# Fitting a nanobody to the helices of a HEAT repeat protein

A surface that mixes oily and charged side chains poses a double problem: a binder must shield the nonpolar groups from water while finding partners for any polar groups it buries. The largely helical site on this HEAT repeat-containing protein from Lentzea is such a surface.

Target sequence: MHRTEDRIALLRQALRSPDVWQVSAALAYVAEKLEPEHRAALVPDLVELCASPLWASDAREVLERI

Starting nanobody (VHH): QVQLVESGGGMVQPGGSLRLSCAASGFTFGIYRMSWVRRAPGKGPEWVSDIVSKGGITWYADSVKGRFTISRDNAKNTLYLQMNSLKPEDTALYYCARILGFFGDRSDHWGQGTQVTVSS

Backbone model:
């Protein structure tokens, strides 16, 4: 049972993880599965990822599609 | 739209080598875990290899470990499978797959496949 608020909280936690799989899986979910009306809740977290050398271009591309 | 197009298959003698490519378009390639899967004649799908989104961690089925190498070039949106020391049992249609990994993982897109035939 995952309410929208719970899913957003889990995605936020994953986007901040040092684990590459956690970050990439969360980004993919935001890009492909998260309802468009809820993607705005993760914009601050995606902006923060734009500062990561590993994730910057990916996070920017996901943001551009929101 | 998401597209995955495999290439590089062909006929080769046992002990030979082939390099498969999978060209990706329509999505942010660098955030997806990717997979190679094969289907031998008359058999169901068999997992071959996975690679994380950034290329540093890989996994292989026991049957191909030491002979096959999965890799990716995120700047070119391309996944590769280097196949060495090929055996007749490697004969199959090879597919690349995009993996969604959060809240109940599933492969959600597949290519058309590229045929690999190893004949003795």
């Amino acid at each position: 049972m995952h309410r929208t608020e719970d899913r957003i909280a889990l995605l936020r936690q994953a986007l901040r993880s040092p684990d590459v799989w956690q970050v990439s899986a969360a980004l993919a979910y935001v890009a492909e599965k998260l309802e468009p009306e809820h993607r705005a809740a993760l914009v601050p977290d995606l902006v923060e990822l734009c500062a990561s050398p590993l994730w910057a271009s990916d996070a920017r591309e996901v943001l551009e599609r929101i | 739209q998401v597209q995955l197009v495999e290439s590089g298959g062909g006929m080769v003698q046992p002990g030979g080598s082939l390099r498969l490519s999978c060209a990706a378009s329509g999505f942010t390639f660098g955030i997806y875990r990717m997979s190679w899967v094969r289907r031998a004649p008359g058999k169901g799908p068999e997992w071959v290899s996975d690679i994380v989104s950034k290329g540093g961690i890989t996994w292989y089925a026991d049957s191909v470990k030491g002979r096959f190498t999965i890799s990716r070039d995120n700047a070119k949106n391309t996944l590769y499978l280097q196949m060495n020391s090929l055996k007749p049992e490697d004969t199959a249609l090879y597919y690349c797959a995009r993996i969604l990994g959060f809240f109940g993982d599933r492969s959600d897109h597949w290519g058309q496949g590229t045929q690999v035939t190893v004949s003795s």

Every complex here is a model, and every binding outcome is predicted from those models rather than measured. Numbering runs sequentially along each chain, without an antibody scheme. Each variant edits the incumbent, the best binder so far, in its binding loops, CDR1 to CDR3.

## 1. G101E

Binder Gly101 in CDR3 only grazes target Trp21 and Ala25. What does glutamate do here?

Result: The predicted effect is strongly positive, and this variant becomes the incumbent. Glu101 merely brushes Ala25. Elsewhere, the binder's Gly26 backbone gains a hydrogen bond to target Arg65, and binder Leu100 meets target Tyr29. The local contacts do not explain so large a gain.

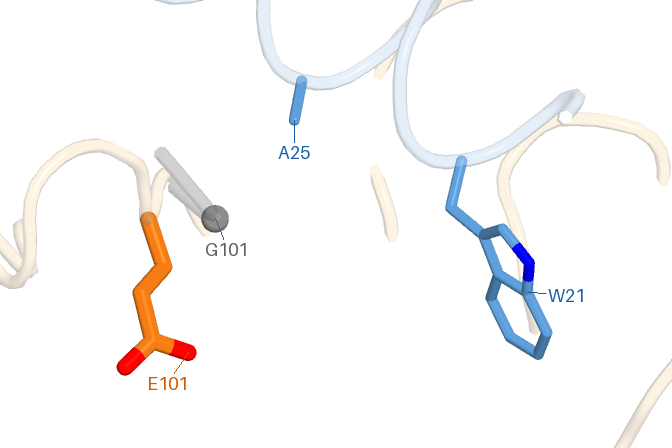
G101E beside target Trp21 and Ala25, with the old side chain gray, the new one orange and target residues blue. The close-ups each come from a single predicted structure, whose polar contacts are dashed; the text follows the consensus of the predictions, so the two can differ.

## 2. K54H

Binder Lys54 in CDR2 touches target Val20, Leu54 and Trp55, hydrogen-bonds to the Leu54 backbone and forms a salt bridge with Asp58. Can histidine substitute?

Result: The variant scores far below the incumbent, and the model cannot place it reliably. Histidine is shorter and mostly uncharged, and its rigid ring may suit this acidic spot poorly.

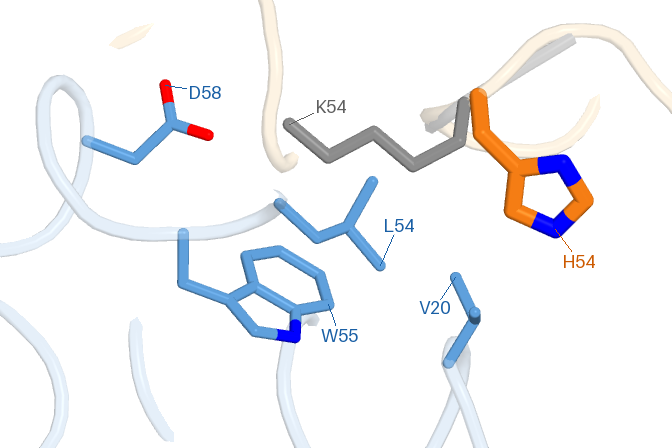
K54H laid onto the earlier pose, with target Val20, Leu54, Trp55 and Asp58.

## 3. F103W

In CDR3, binder Phe103 lies against target His2, Arg7, Leu10, Leu11 and Tyr29. How does a larger ring fare?

Result: Predicted binding is much weaker. Trp103 keeps those neighbors and adds a hydrogen bond to His2, but binder Lys54 loses its bond to the target backbone, and binder Leu100 leaves target Glu32. The added bulk may shift the whole nanobody.

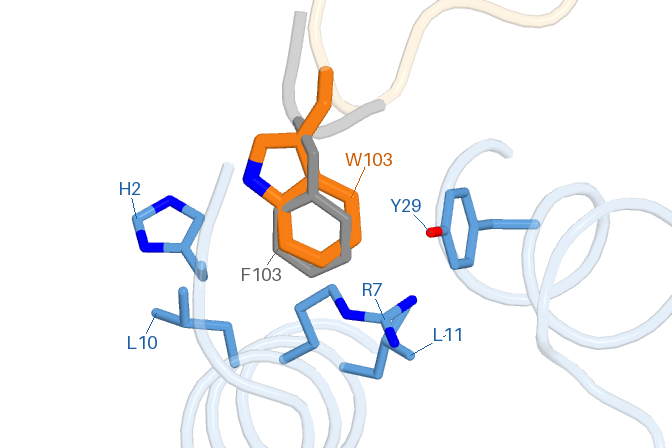
F103W among target His2, Arg7, Leu10, Leu11 and Tyr29.

## 4. Y32F and G55R

Binder Tyr32 in CDR1 rests on target Ala28, while binder Gly55 in CDR2 has no consistent partner. What follows from removing a hydroxyl and adding an arginine?

Result: The pair is predicted to be advantageous and is carried forward. Phe32 touches target Ala28 and Glu32, while Arg55 lies against target Leu54 and hydrogen-bonds to the Pro53 backbone. Wider coverage may help, though neither edit can be credited alone.

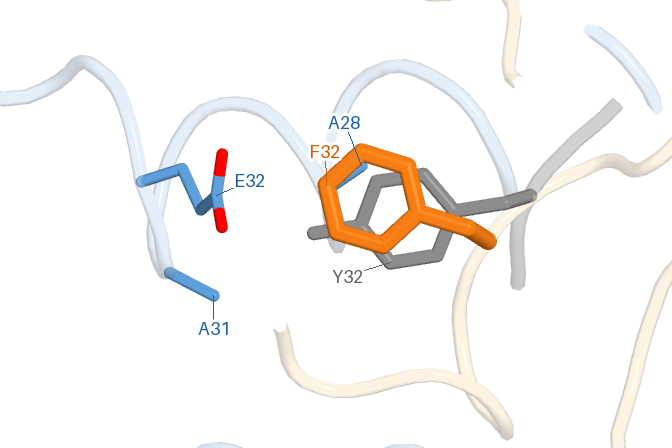
Y32F with target Ala28, Ala31 and Glu32.

## 5. K54S

Binder Lys54 now contacts target Ser57, Asp58 and Glu61, bonding to Asp58 through its own backbone and pairing its charge with Glu61. What happens with serine?

Result: The edit is predicted to be tolerated, and the incumbent stays. Ser54 hydrogen-bonds to Asp58 through both backbone and side chain, which may offset the lost salt bridge.

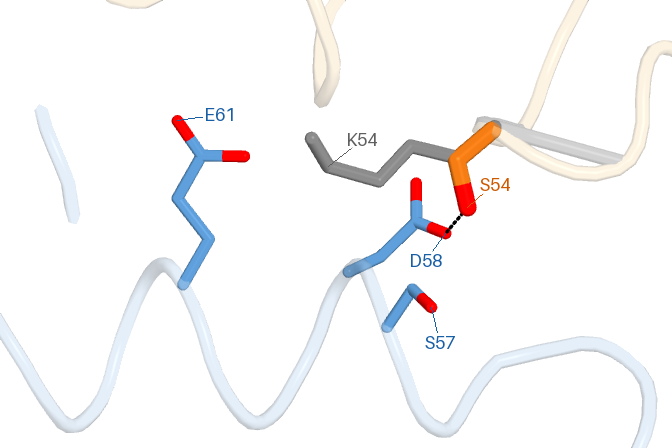
K54S with target Ser57, Asp58 and Glu61.

## 6. I31P and R33K

In CDR1, binder Ile31 touches target Asp58, Glu61 and Val62, and binder Arg33 meets target Trp21. How do proline and lysine compare?

Result: This variant is inferior by the score. Pro31 contacts target Leu27, Ala28 and Val62, Lys33 retains Trp21, and both backbones bond to target Ser24. However, binder Ser53 and Lys54 lose their hydrogen bonds to Asp58, suggesting that CDR1 resettles at the expense of CDR2.

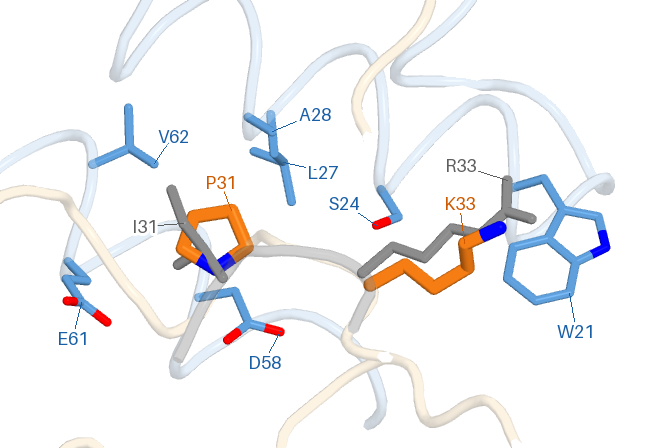
I31P and R33K with target residues including Trp21, Ser24, Leu27 and Asp58.

## 7. S53G and F103D

Binder Ser53 in CDR2 touches target Trp55 and hydrogen-bonds to Asp58 and the Leu54 backbone. Binder Phe103 covers target His2, Arg7, Leu10, Leu11 and Tyr29. What if both shrink?

Result: Predicted binding is about unchanged, so the incumbent remains. Gly53 only skims Trp55 and Asp58. Asp103 bonds to His2 and touches Leu10, while binder Asp105 picks up Tyr29. Both old side chains may be dispensable, although one edit could mask the other.

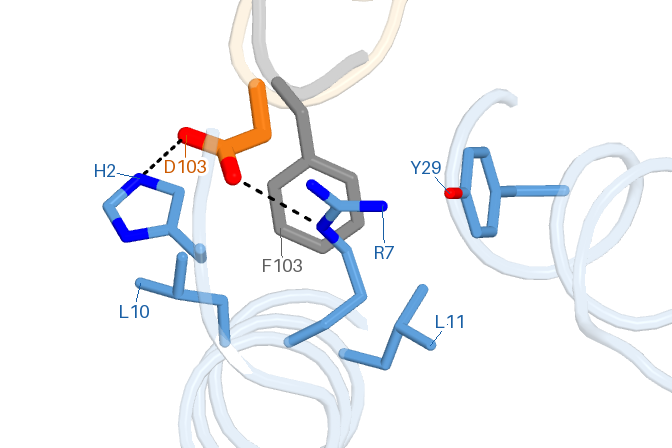
F103D with target His2, Arg7, Leu10, Leu11 and Tyr29.

## 8. F32L

Binder Phe32 sits against target Ala28 and Glu32. Does leucine serve equally well?

Result: The predicted effect is negative. Leu32 keeps both neighbors, but the salt bridge from binder Arg98 to Glu32 disappears, even as binder Thr28 and Leu100 gain contact with that glutamate. An aromatic ring may help keep the charged pair aligned.

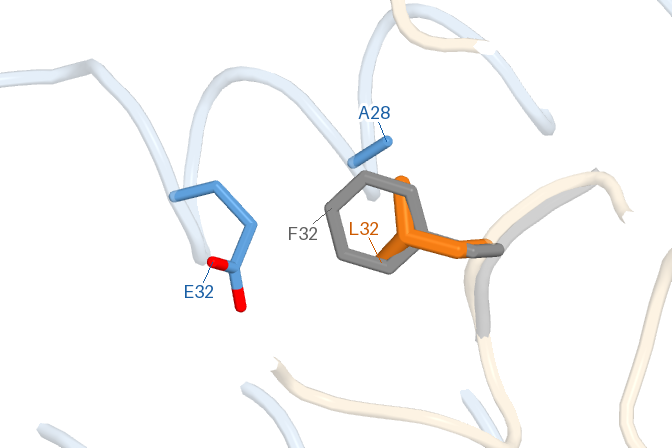
F32L with target Ala28 and Glu32.

## 9. K54A

Binder Lys54 runs along target Ser57, Asp58 and Glu61. What does trimming it to a methyl group do?

Result: The variant scores below the incumbent. Ala54 scarcely reaches Asp58, and binder Arg55 loses its bond to the target's Pro53 backbone. Since serine is tolerated, the likely problem is the lack of a polar group to engage the acids.

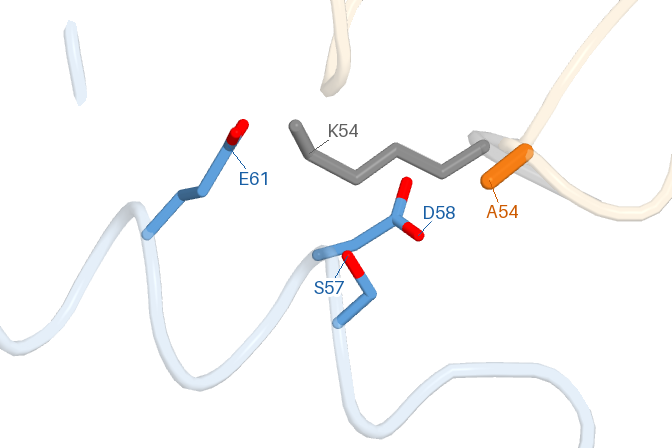
K54A with target Ser57, Asp58 and Glu61.

## 10. I31R and W59I

Binder Ile31 contacts target Asp58, Glu61 and Val62, while binder Trp59 in CDR2 covers target Val20 and Trp21. What comes of adding a charge and removing a ring?

Result: The pair is predicted to be severely damaging, and no dependable binding geometry emerges. Arginine may crowd its site, or isoleucine may cover too little, but the two effects cannot be separated.

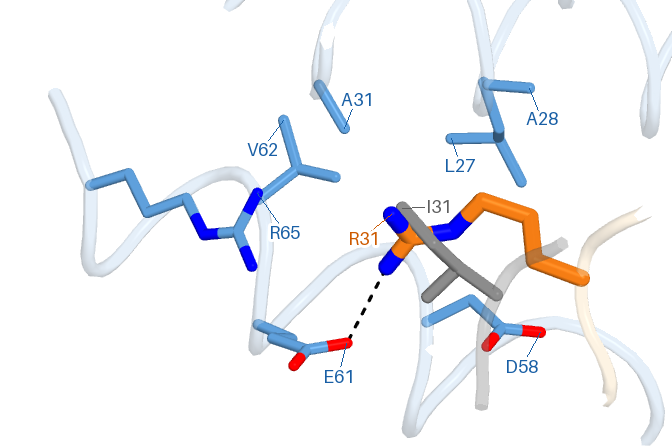
I31R with target residues including Asp58, Glu61, Val62 and Arg65.

## 11. S53T

Binder Ser53 sits by target Trp55, bonded to Asp58 and the Leu54 backbone. Does an extra methyl group matter?

Result: Predicted binding is far weaker. Thr53 still touches Trp55 but makes neither hydrogen bond. Glycine also lacks those bonds and is tolerated alongside F103D, so crowding by the branched side chain seems the likelier cause.

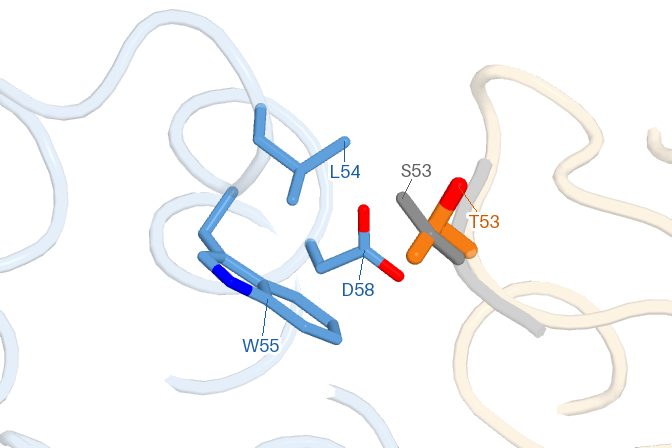
S53T with target Leu54, Trp55 and Asp58.

## 12. W59Y

Binder Trp59 lies over target Val20 and Trp21. Can tyrosine take its place?

Result: The variant scores about level with the incumbent, which is retained. Tyr59 keeps Trp21, while binder Val52 takes up contact with Val20, perhaps compensating for the smaller ring.

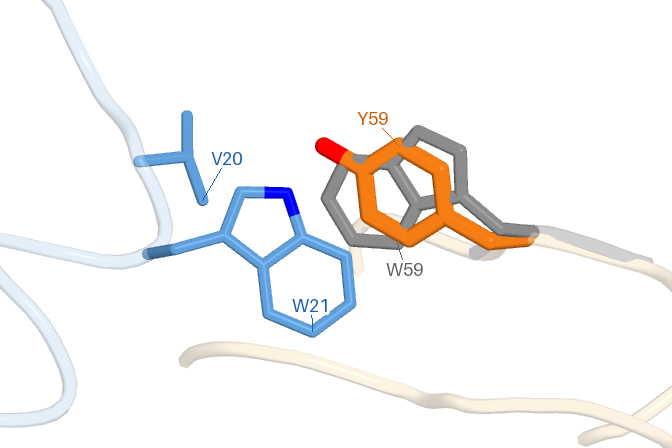
W59Y with target Val20 and Trp21.

## 13. V52I and I57L

In CDR2, binder Val52 just brushes target Val20 and Ser24, and binder Ile57 touches target Val20 and Leu54. What does reshaping these nonpolar side chains do?

Result: The variant is superior by the score and becomes the incumbent. Ile52 nestles against target Val20, Trp21, Ser24 and Trp55, while Leu57 keeps only Leu54. Fuller packing at position 52 is a plausible reason, but neither edit is tested alone.

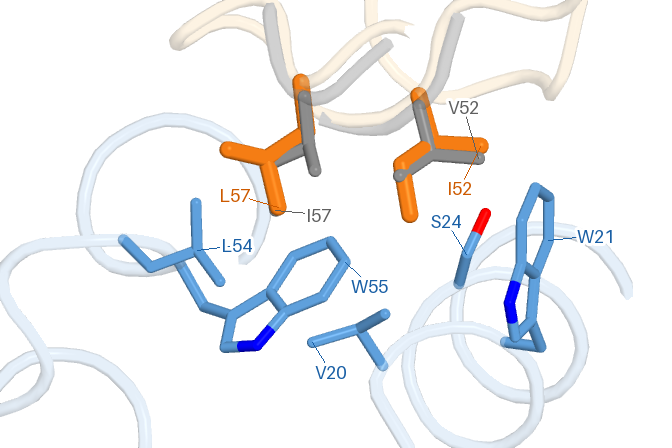
V52I and I57L with target Val20, Trp21, Ser24, Leu54 and Trp55.

## 14. W59V

Binder Trp59 still spans target Val20 and Trp21. How does valine fare there?

Result: The predicted effect is strongly negative. Val59 reaches only Trp21, and binder Ser53 and Lys54 lose hydrogen bonds to the target, including those to Asp58. Given that tyrosine is tolerated, a broad aromatic face probably helps seat CDR2.

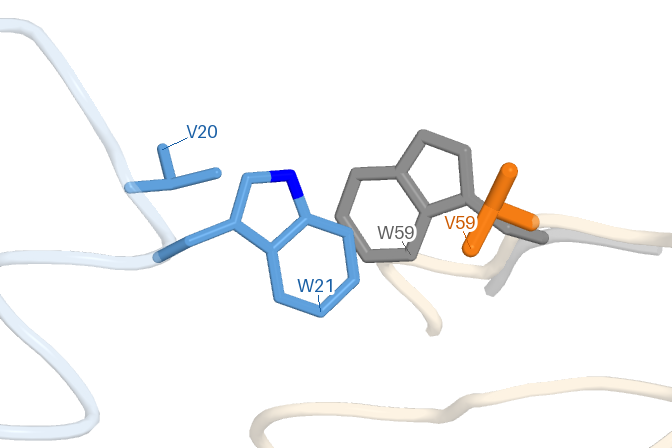
W59V with target Val20 and Trp21.

## 15. R55L and L57F

Binder Arg55 and Leu57 both lean on target Leu54. Do leucine and phenylalanine suit this nonpolar partner?

Result: The variant scores far below the incumbent. Both new residues touch Leu54, and Phe57 adds target Val20, but binder Ser53 loses its hydrogen bonds and its contact with target Trp55. Either edit may push the loop out of position.

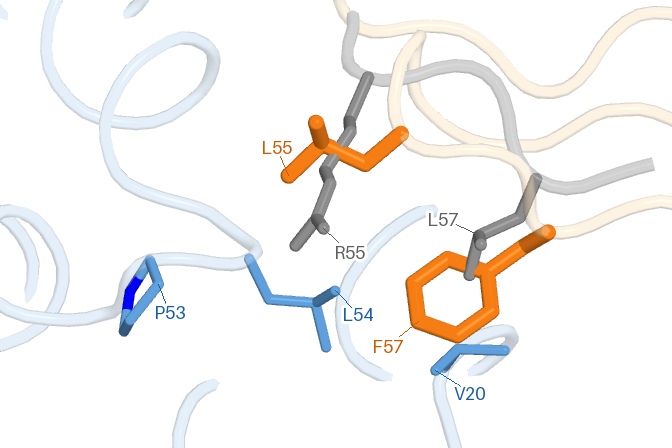
R55L and L57F with target Val20, Pro53 and Leu54.

## 16. K54R and R55K

Binder Lys54 engages target Ser57, Asp58 and Glu61, and binder Arg55 touches target Leu54. What if the two basic residues trade places?

Result: The predicted effect is neutral, and the incumbent stands. Arg54 preserves the backbone bond to Asp58 and the salt bridge with Glu61, and Lys55 still meets Leu54. Long, positive side chains appear interchangeable in this pair.

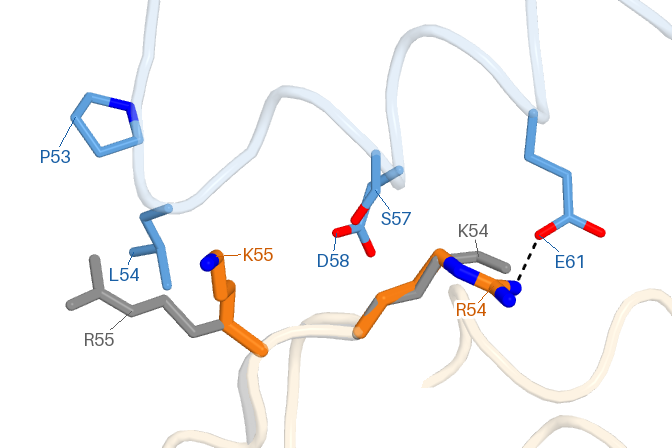
K54R and R55K with target Pro53, Leu54, Ser57, Asp58 and Glu61.

## 17. R33E and S53W

Binder Arg33 rests on target Trp21, while binder Ser53 engages target Leu54, Trp55 and Asp58. What do a reversed charge and a large ring bring?

Result: The pair is predicted to be highly damaging. Glu33 hardly reaches Trp21. Trp53 contacts target Val20, Leu54 and Trp55 without serine's hydrogen bonds, and binder Asp50 and Ile52 lose Trp21 and Val20, respectively. Bulk probably disturbs CDR2, though the charge reversal may contribute.

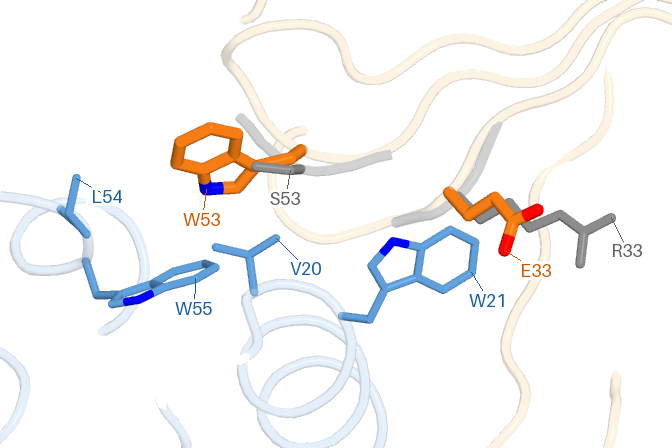
R33E and S53W, with the old binder laid onto the new pose, near target Val20, Trp21, Leu54 and Trp55.

## 18. S53Q

Binder Ser53 bonds to target Asp58 and the Leu54 backbone, next to Trp55. Can a longer polar side chain do this job?

Result: The variant is far inferior by the score. Gln53 touches Trp55 and Asp58 but bonds to target Ser24 instead, and binder Lys54 loses its hold on Asp58. Polarity apparently cannot make up for excess size.

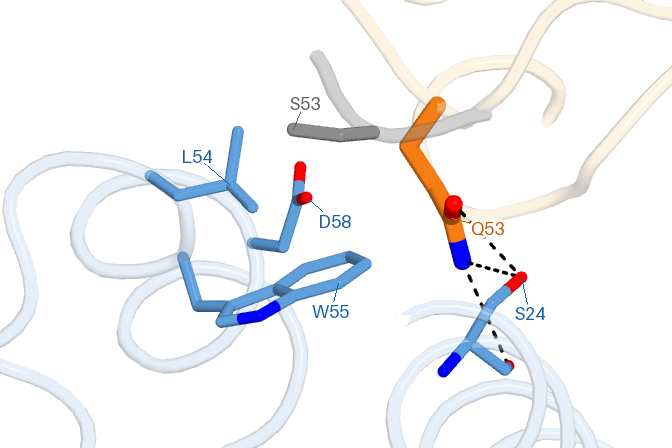
S53Q with target Ser24, Leu54, Trp55 and Asp58.

## 19. I31L

In the incumbent, binder Ile31 contacts only target Asp58. What does moving its branch point do?

Result: Predicted binding stays about the same, and the edit is not kept. Leu31 reaches target Asp58, Glu61 and Val62, while binder Thr28 loses contact with Glu61 and its hydrogen bond to target Arg65. Gains and losses may cancel.

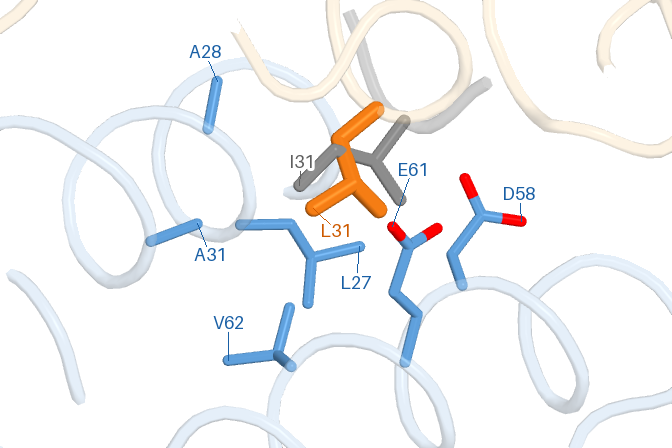
I31L with target residues including Asp58, Glu61 and Val62.

## What this target wants from a binder

The best design is variant 13, which carries Y32F, V52I, G55R, I57L and G101E. It scores far above the start, and its interface is modelled with confidence.

Final sequence: QVQLVESGGGMVQPGGSLRLSCAASGFTFGIFRMSWVRRAPGKGPEWVSDIISKRGLTWYADSVKGRFTISRDNAKNTLYLQMNSLKPEDTALYYCARILEFFGDRSDHWGQGTQVTVSS

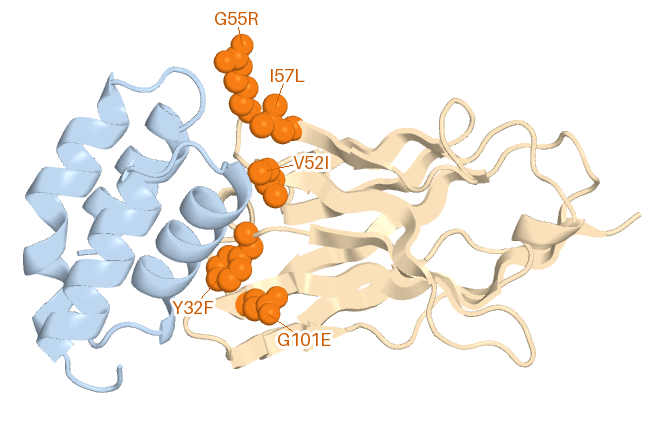
The final complex, with the target pale blue, the binder pale orange and side chains that differ from the start as orange spheres.

In the binder's CDR2, the predictions favor a very small residue at 53 and lysine, arginine or serine at 54, facing the target's acidic Asp58 and Glu61. They also favor an aromatic ring at 59 over target Trp21. Binder Ile52 and Leu57, favored as a pair, cover the nonpolar patch of target Val20, Trp21, Leu54 and Trp55.

Binder Phe32 is favored together with Arg55, and either isoleucine or leucine suits position 31. In CDR3, Glu101 gives the one large predicted gain despite little direct contact. Binder Arg98 pairs with target Glu32, while binder Leu100, Phe102 and Phe103 gather around target Tyr29, although aspartate at 103 is tolerated alongside S53G.

The predictions argue against anything larger than serine at binder position 53, histidine or alanine at 54, valine at 59, leucine at 32 and tryptophan at 103. They also disfavor I31P with R33K, I31R with W59I, and R55L with L57F. New contacts seldom improve predicted binding when they come at the cost of CDR2's fit around target Asp58.